# Mutating a minibinder against the Holliday junction resolvase RuvC

The target is the Holliday junction resolvase RuvC from a viral metagenome.

Target sequence: MRVLAIDPGPELSAWVLWDGETIGGMNISNNQELINNPYLWDLKTCGADVLVVEKIMSYGMTVSTSIFDTVFWTGRFCQAWGGEFFRVPRMEVKMHFCHNSRAKDSNIRQAILDRFEPDLKPRQRPKGILKGVSRDIWAALAVAIYWIDLHGEVKEGSHEI

Starting binder, 63 residues: DDDRLFRIALELARAMQAAQSERELERAFNRIRDEHGDGDDDELEEFFRYYYPELLRYFASKR

All structures and outcomes here are computed predictions, with no experimental confirmation.

## 1. A9L+A13G

Q: Would the binder bind better or worse after A9L+A13G?

A: Far worse, by prediction. In the starting binder's first helix, Ala9 rests on the target's Val71, and Ala13 on its Arg76 and Gln79. The variant has no reliable pose. Leucine may crowd a tight spot, and glycine may loosen the helix.

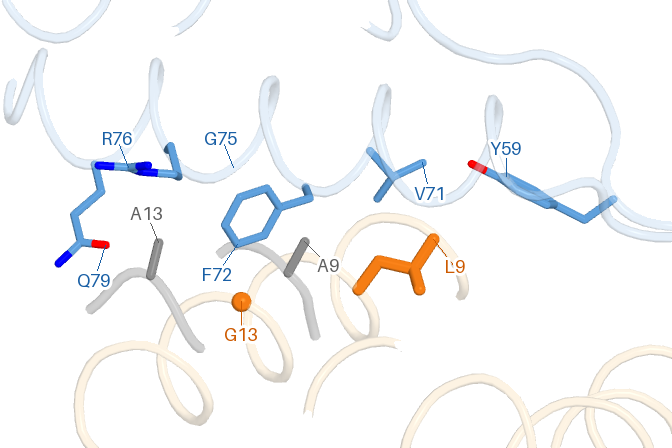
A9L+A13G near the target's Val71, Arg76 and Gln79, with old side chains gray, new ones orange and target residues blue. Here and below, any dashes link polar atoms that lie close in one sampled model; the text goes by what most predictions agree on, which may be fewer bonds.

## 2. L5F+D42M+F47S

Q: Does L5F+D42M+F47S give better affinity than the starting design has?

A: No, predicted affinity is poorer. Binder position 5 only grazes the target with either side chain, and position 42 makes no lasting contact. In helix 3, Phe47 lies against the target's Phe68 and Val71, while serine keeps only Phe68. Losing that hydrophobic cover is a plausible cause.

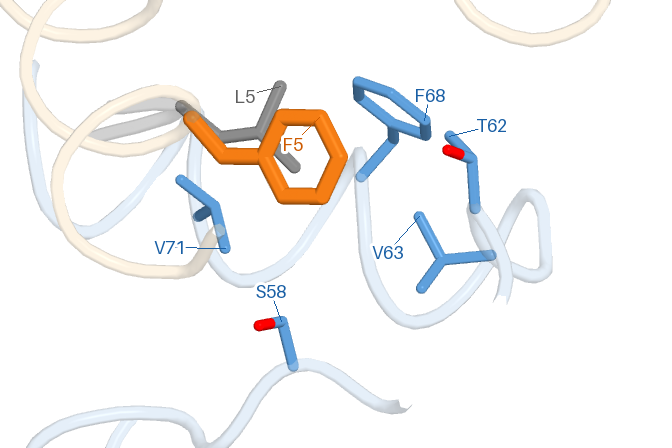
L5F beside the target's Val63, Phe68 and Val71.

## 3. D2L+Q17Y

Q: Could D2L+Q17Y boost binding?

A: Yes, it is predicted to. The binder's Asp2 touches the target's Met57 and Ser58, hydrogen bonding to the Ser58 backbone. Leucine gives up that bond but adds the target's Ile56, Val63 and Ile67, a greasy patch that should suit it better than a charge. Further along helix 1, Tyr17 settles against the target's Gln79, which Gln17 only brushes. Either mutation could be responsible, and both carry forward in what is now the current lead.

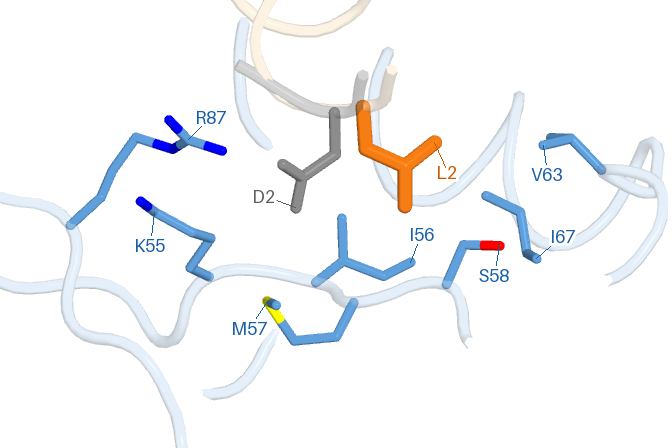
D2L among the target's Ile56, Met57, Ser58, Val63 and Ile67.

## 4. A13K+E46S

Q: Is the A13K+E46S variant likely to gain or lose affinity?

A: It is predicted to lose a great deal. In the current lead, Ala13 sits against the target's Arg76 and Gln79, and Glu46 against its Phe68. No dependable complex emerges for the variant. A long, positive lysine may fit poorly beside the target's arginine, while serine offers Phe68 less surface.

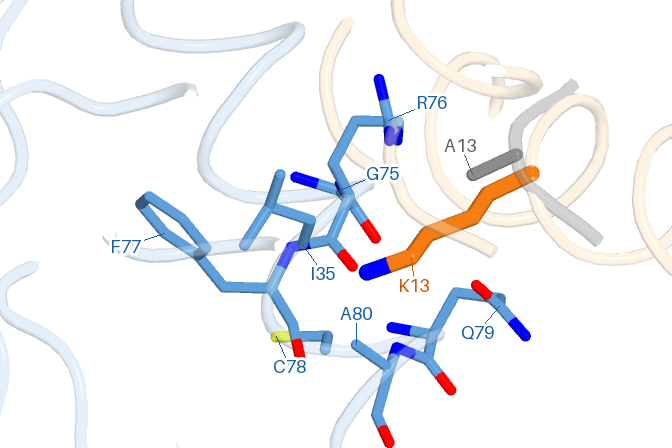
A13K laid onto the earlier design's pose, near the target's Gly75, Arg76 and Gln79.

## 5. L5A+Y17F

Q: Which binds more strongly, L5A+Y17F or the current lead?

A: The current lead, by prediction. Its Leu5 leans on the target's Phe68, whereas alanine merely skims Val71, and the binder's Glu43 also loses Phe68. Phe17 keeps tyrosine's contact with the target's Gln79. Thinner packing around Phe68 seems the likelier cause, though the missing hydroxyl could matter.

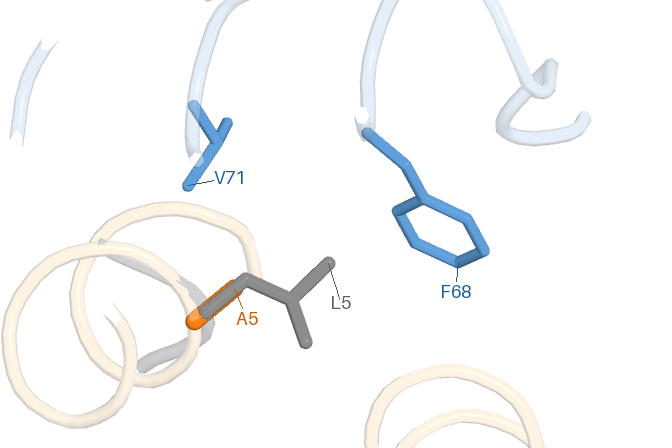
L5A near the target's Phe68 and Val71.

## 6. L2I+Y58F

Q: Would the binder bind better or worse after L2I+Y58F?

A: Neither; predicted binding is similar, so the current lead stays. Isoleucine at binder position 2 keeps the target's Ile56, Ser58 and Val63 but misses Met57 and Ile67. In helix 4, Phe58 retains the target's Arg76 and adds Phe72 and Trp73. These conservative swaps may each be harmless, or may offset one another.

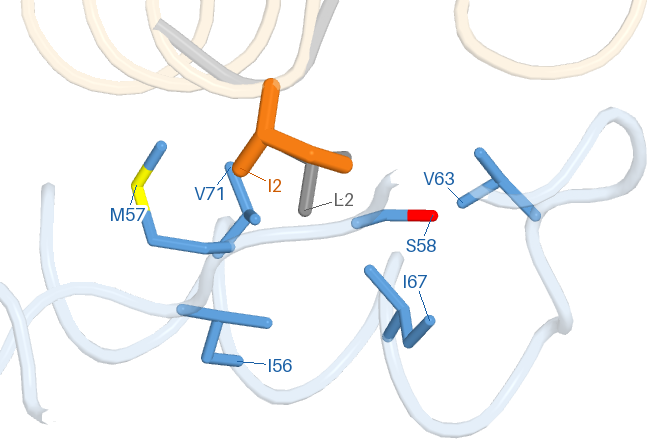
L2I beside the target's Ile56, Met57, Val63 and Ile67.

## 7. F6L+E54Q

Q: Does F6L+E54Q give better affinity than the current lead has?

A: No, modelled affinity is poorer. The binder's Phe6 spans the target's Thr74, Gly75, Cys78, Phe85 and Arg87, while leucine reaches only Thr74 and Arg87. Gln54 in helix 4 meets the target's Phe72 more fully than glutamate does, but apparently cannot make up for the lost ring.

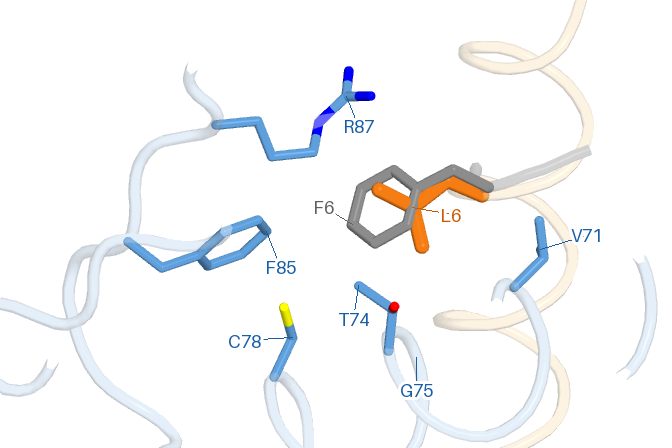
F6L against the target's Thr74, Gly75, Cys78, Phe85 and Arg87.

## 8. D3S+E54M

Q: Could D3S+E54M strengthen binding?

A: No, predicted binding stays level, and neither mutation is kept. The binder's Asp3 forms salt bridges with the target's Lys55 and Arg87, and serine hydrogen bonds to both instead. Met54 gains packing on the target's Phe72, while a few contacts shift elsewhere. A neutral polar group may be enough at position 3, unless methionine is masking a loss.

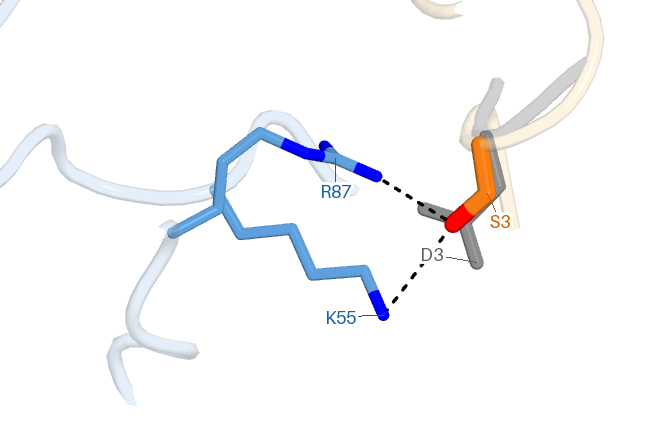
D3S facing the target's Lys55 and Arg87.

## 9. M16Y+Y58N

Q: Is M16Y+Y58N likely to gain or lose affinity?

A: A large loss is predicted. The binder's Met16 and Tyr58 both lie against the target's Arg76. Tyr16 hardly reaches it, and the shorter Asn58 has no persistent target contact. The binder's Tyr50 also loses packing on the target's Asp69. Stripping both partners from the arginine probably weakens this side of the interface.

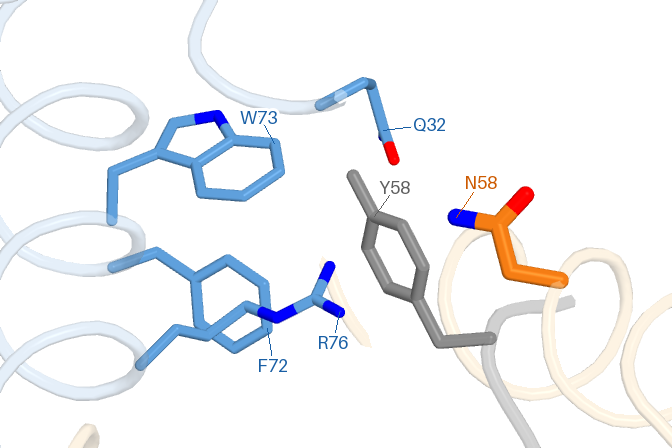
Y58N near the target's Phe72, Trp73 and Arg76.

## 10. F6R+L10Q

Q: How does F6R+L10Q rank against the current lead?

A: The current lead is predicted to bind far more strongly. Its Phe6 and Leu10, a helical turn apart, together cover the target's Gly75, Cys78 and Phe85. The variant finds no convincing pose. Polar side chains would be costly to bury there, and Arg6 may be repelled by the target's Arg87.

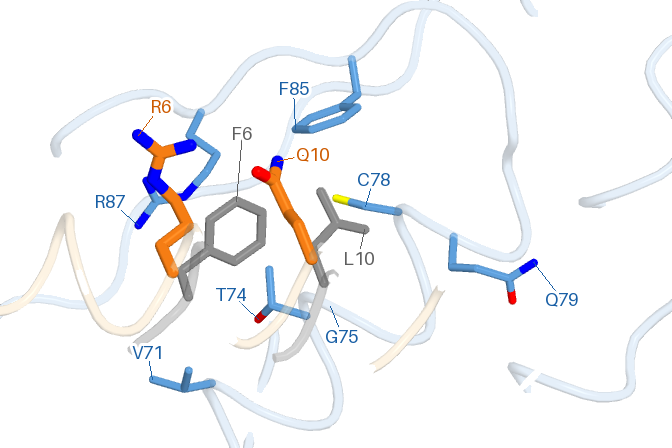
F6R+L10Q laid onto the earlier design's pose, near the target's Cys78, Phe85 and Arg87.

## 11. F6N+L10R

Q: Would binding be better or worse after F6N+L10R?

A: Much worse, in the prediction. The binder again loses the two hydrophobic side chains covering the target's Cys78 and Phe85, and no trustworthy pose results. Moving the charge to position 10 offers no rescue, suggesting that this patch needs nonpolar partners.

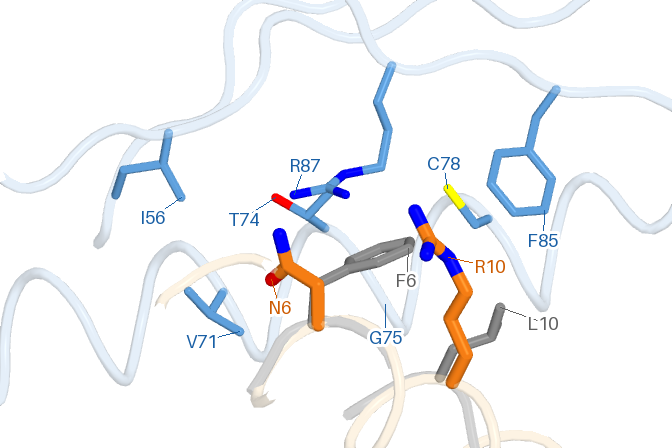
F6N+L10R laid onto the earlier design's pose, near the target's Thr74, Cys78 and Phe85.

## 12. R27E+E43D+Y51F

Q: Does R27E+E43D+Y51F improve on the current lead's affinity?

A: No, predicted affinity is about equal, so the lead is unchanged. Binder position 27, in helix 2, has no stable target contact either way. Asp43 keeps the target's Val63 but falls short of Phe68. In the loop after helix 3, Phe51 loses tyrosine's hydrogen bonds to the target's Phe68 backbone and Asp69, yet still packs against Phe68 and Phe72. The ring seems to matter more than its hydroxyl.

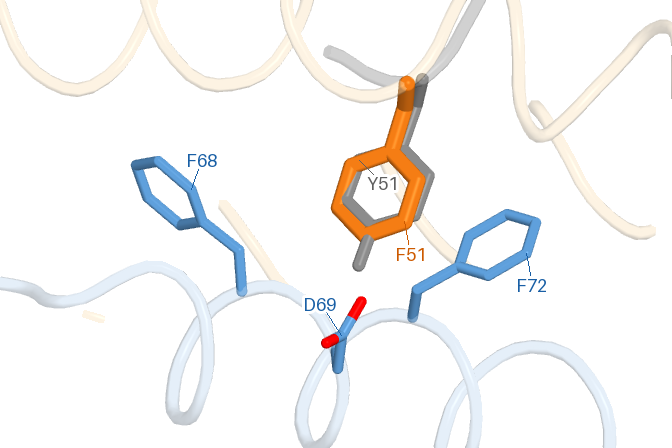
Y51F beside the target's Phe68, Asp69 and Phe72.

## 13. L55K+F59L

Q: Could L55K+F59L boost binding?

A: Yes, a boost is predicted. In the binder's helix 4, Leu55 touches the target's Phe72, while Phe59 has no regular target contact. Afterwards, Lys55 lets go and Leu59 takes up Phe72, joined by the binder's Ala9, Met16 and Leu56. The binder's Tyr58 loses the target's Arg76. The pair seems to repack the binder more snugly around Phe72, and both mutations join the current lead.

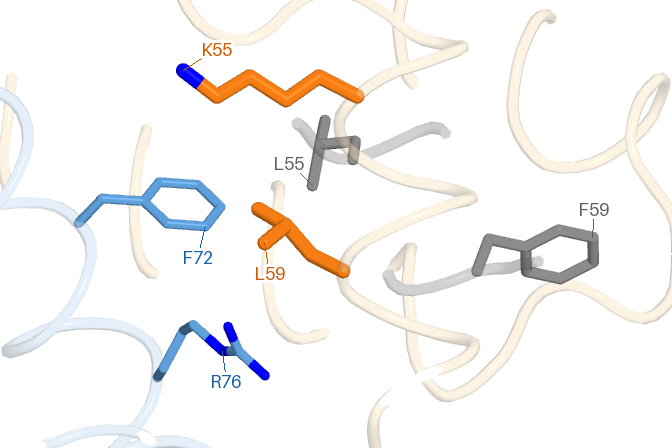
L55K+F59L near the target's Phe72 and Arg76, with the old binder laid onto the new pose.

## 14. A13L+Y50G

Q: Is A13L+Y50G likely to gain or lose affinity?

A: It is expected to lose heavily. The binder's Tyr50 covers the target's Thr65, Phe68 and Asp69 and hydrogen bonds to Asp69; glycine does none of this. Leu13 keeps the target's Arg76 but trades Gln79 for Gly75, and the binder's Ala9, Arg14 and Met16 each lose a contact. The extra bulk may push helix 1 out of place, compounding the missing tyrosine.

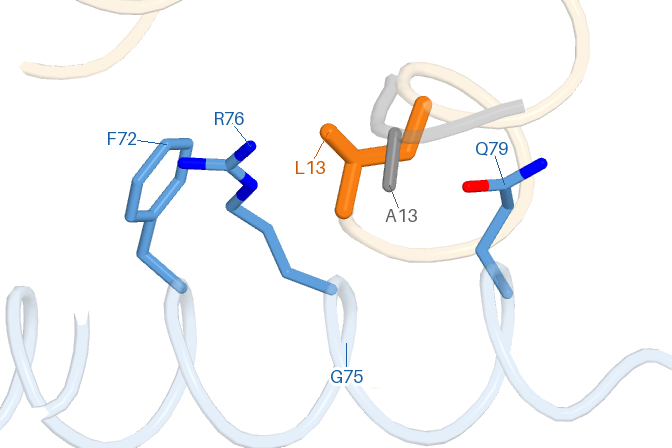
A13L near the target's Gly75, Arg76 and Gln79.

## 15. A9I+L10Y

Q: Which binds more strongly, A9I+L10Y or the current lead?

A: The current lead, by a wide predicted margin. The binder's Ile9 adds the target's Gly75 to alanine's Val71 and Phe72, while Tyr10 loses Gly75 but keeps Cys78, Gln79 and Phe85. The binder's Ala13, Met16 and Tyr50 all shed packing. Larger side chains may be propping apart helices that need to lie close.

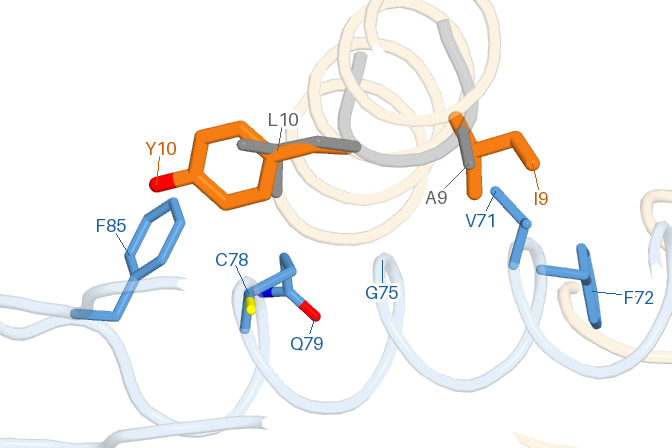
A9I+L10Y against the target's Val71, Phe72, Gly75, Cys78 and Phe85.

## 16. E46R+F47L

Q: Would the binder bind better or worse after E46R+F47L?

A: Far worse, according to the prediction. Both binder positions still touch the target's Phe68, so their own contacts explain little. Elsewhere, the binder's Ala9 and Met16 lose the target's Phe72 and Tyr50 loses Thr65, although Glu54 gains a salt bridge to the target's Arg76. The Phe47 ring may help hold the surrounding binder in shape.

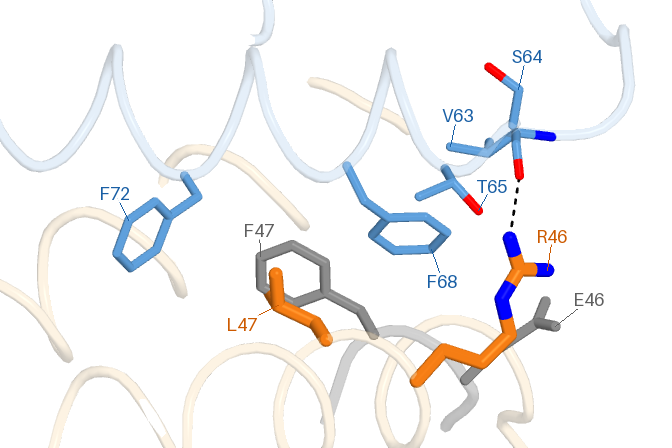
E46R+F47L near the target's Val63, Thr65, Phe68 and Phe72.

## 17. E46R+Y51F+E54K

Q: Does E46R+Y51F+E54K give better affinity than the current lead has?

A: Yes, predicted affinity is better, and all three mutations are kept. The binder's Arg46 stays on the target's Phe68 and adds a hydrogen bond to the Val63 backbone. Phe51 keeps the target's Phe68 and Phe72 while dropping a hydrogen bond to Asp69, and position 54 stays clear of the target. The binder's Leu59 and Lys62 gain backbone hydrogen bonds to the target's Arg76 and Gln32, respectively. No single mutation can be credited, but seeing Arg46 tolerated here casts suspicion on F47L in variant 16.

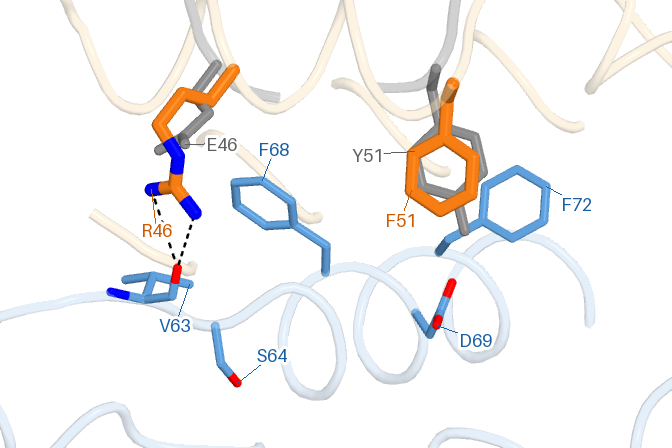
E46R+Y51F near the target's Val63, Phe68, Asp69 and Phe72.

## What this target wants from a binder

The best design is variant 17, carrying D2L+Q17Y+E46R+Y51F+E54K+L55K+F59L. It has a confidently modelled interface and is predicted to bind far better than the start.

Final sequence: DLDRLFRIALELARAMYAAQSERELERAFNRIRDEHGDGDDDELERFFRYFYPKKLRYLASKR

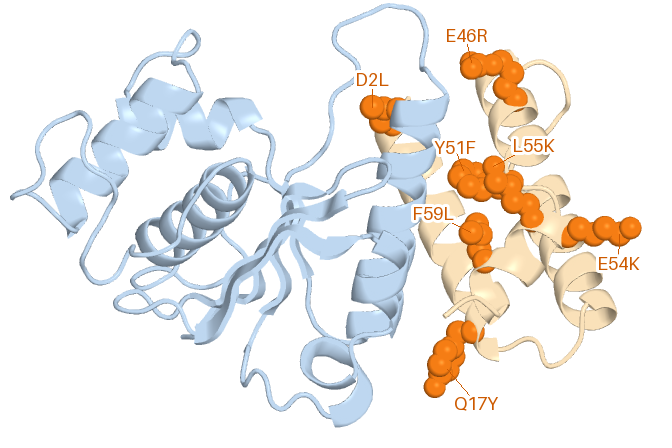
The whole final complex, with the target pale blue, the binder pale orange and side chains that differ from the start as orange spheres.

Along binder helix 1, the predictions favor leucine or isoleucine at position 2 for the target's Ile56 and Val63, and aspartate or serine at 3 for its Lys55 and Arg87. The binder's Phe6 and Leu10 cover the target's Cys78 and Phe85, and alanines at 9 and 13 appear to let the helix sit close. Tyr17 rests on the target's Gln79, and Met16 on its Phe72 and Arg76.

The predictions also favor enclosing the target's two exposed rings. Its Phe68 takes the binder's Leu5, Arg46, Phe47 and Tyr50, while its Phe72 takes Leu56 and Leu59. An aromatic at binder position 51 bridges the two.

Since every mutation came with others, the warnings are inferences. The predictions disfavor polar residues at binder positions 6 and 10, anything bulky at 9 or 13, and replacing the rings at 6, 47, 50 or 58 with small or aliphatic side chains.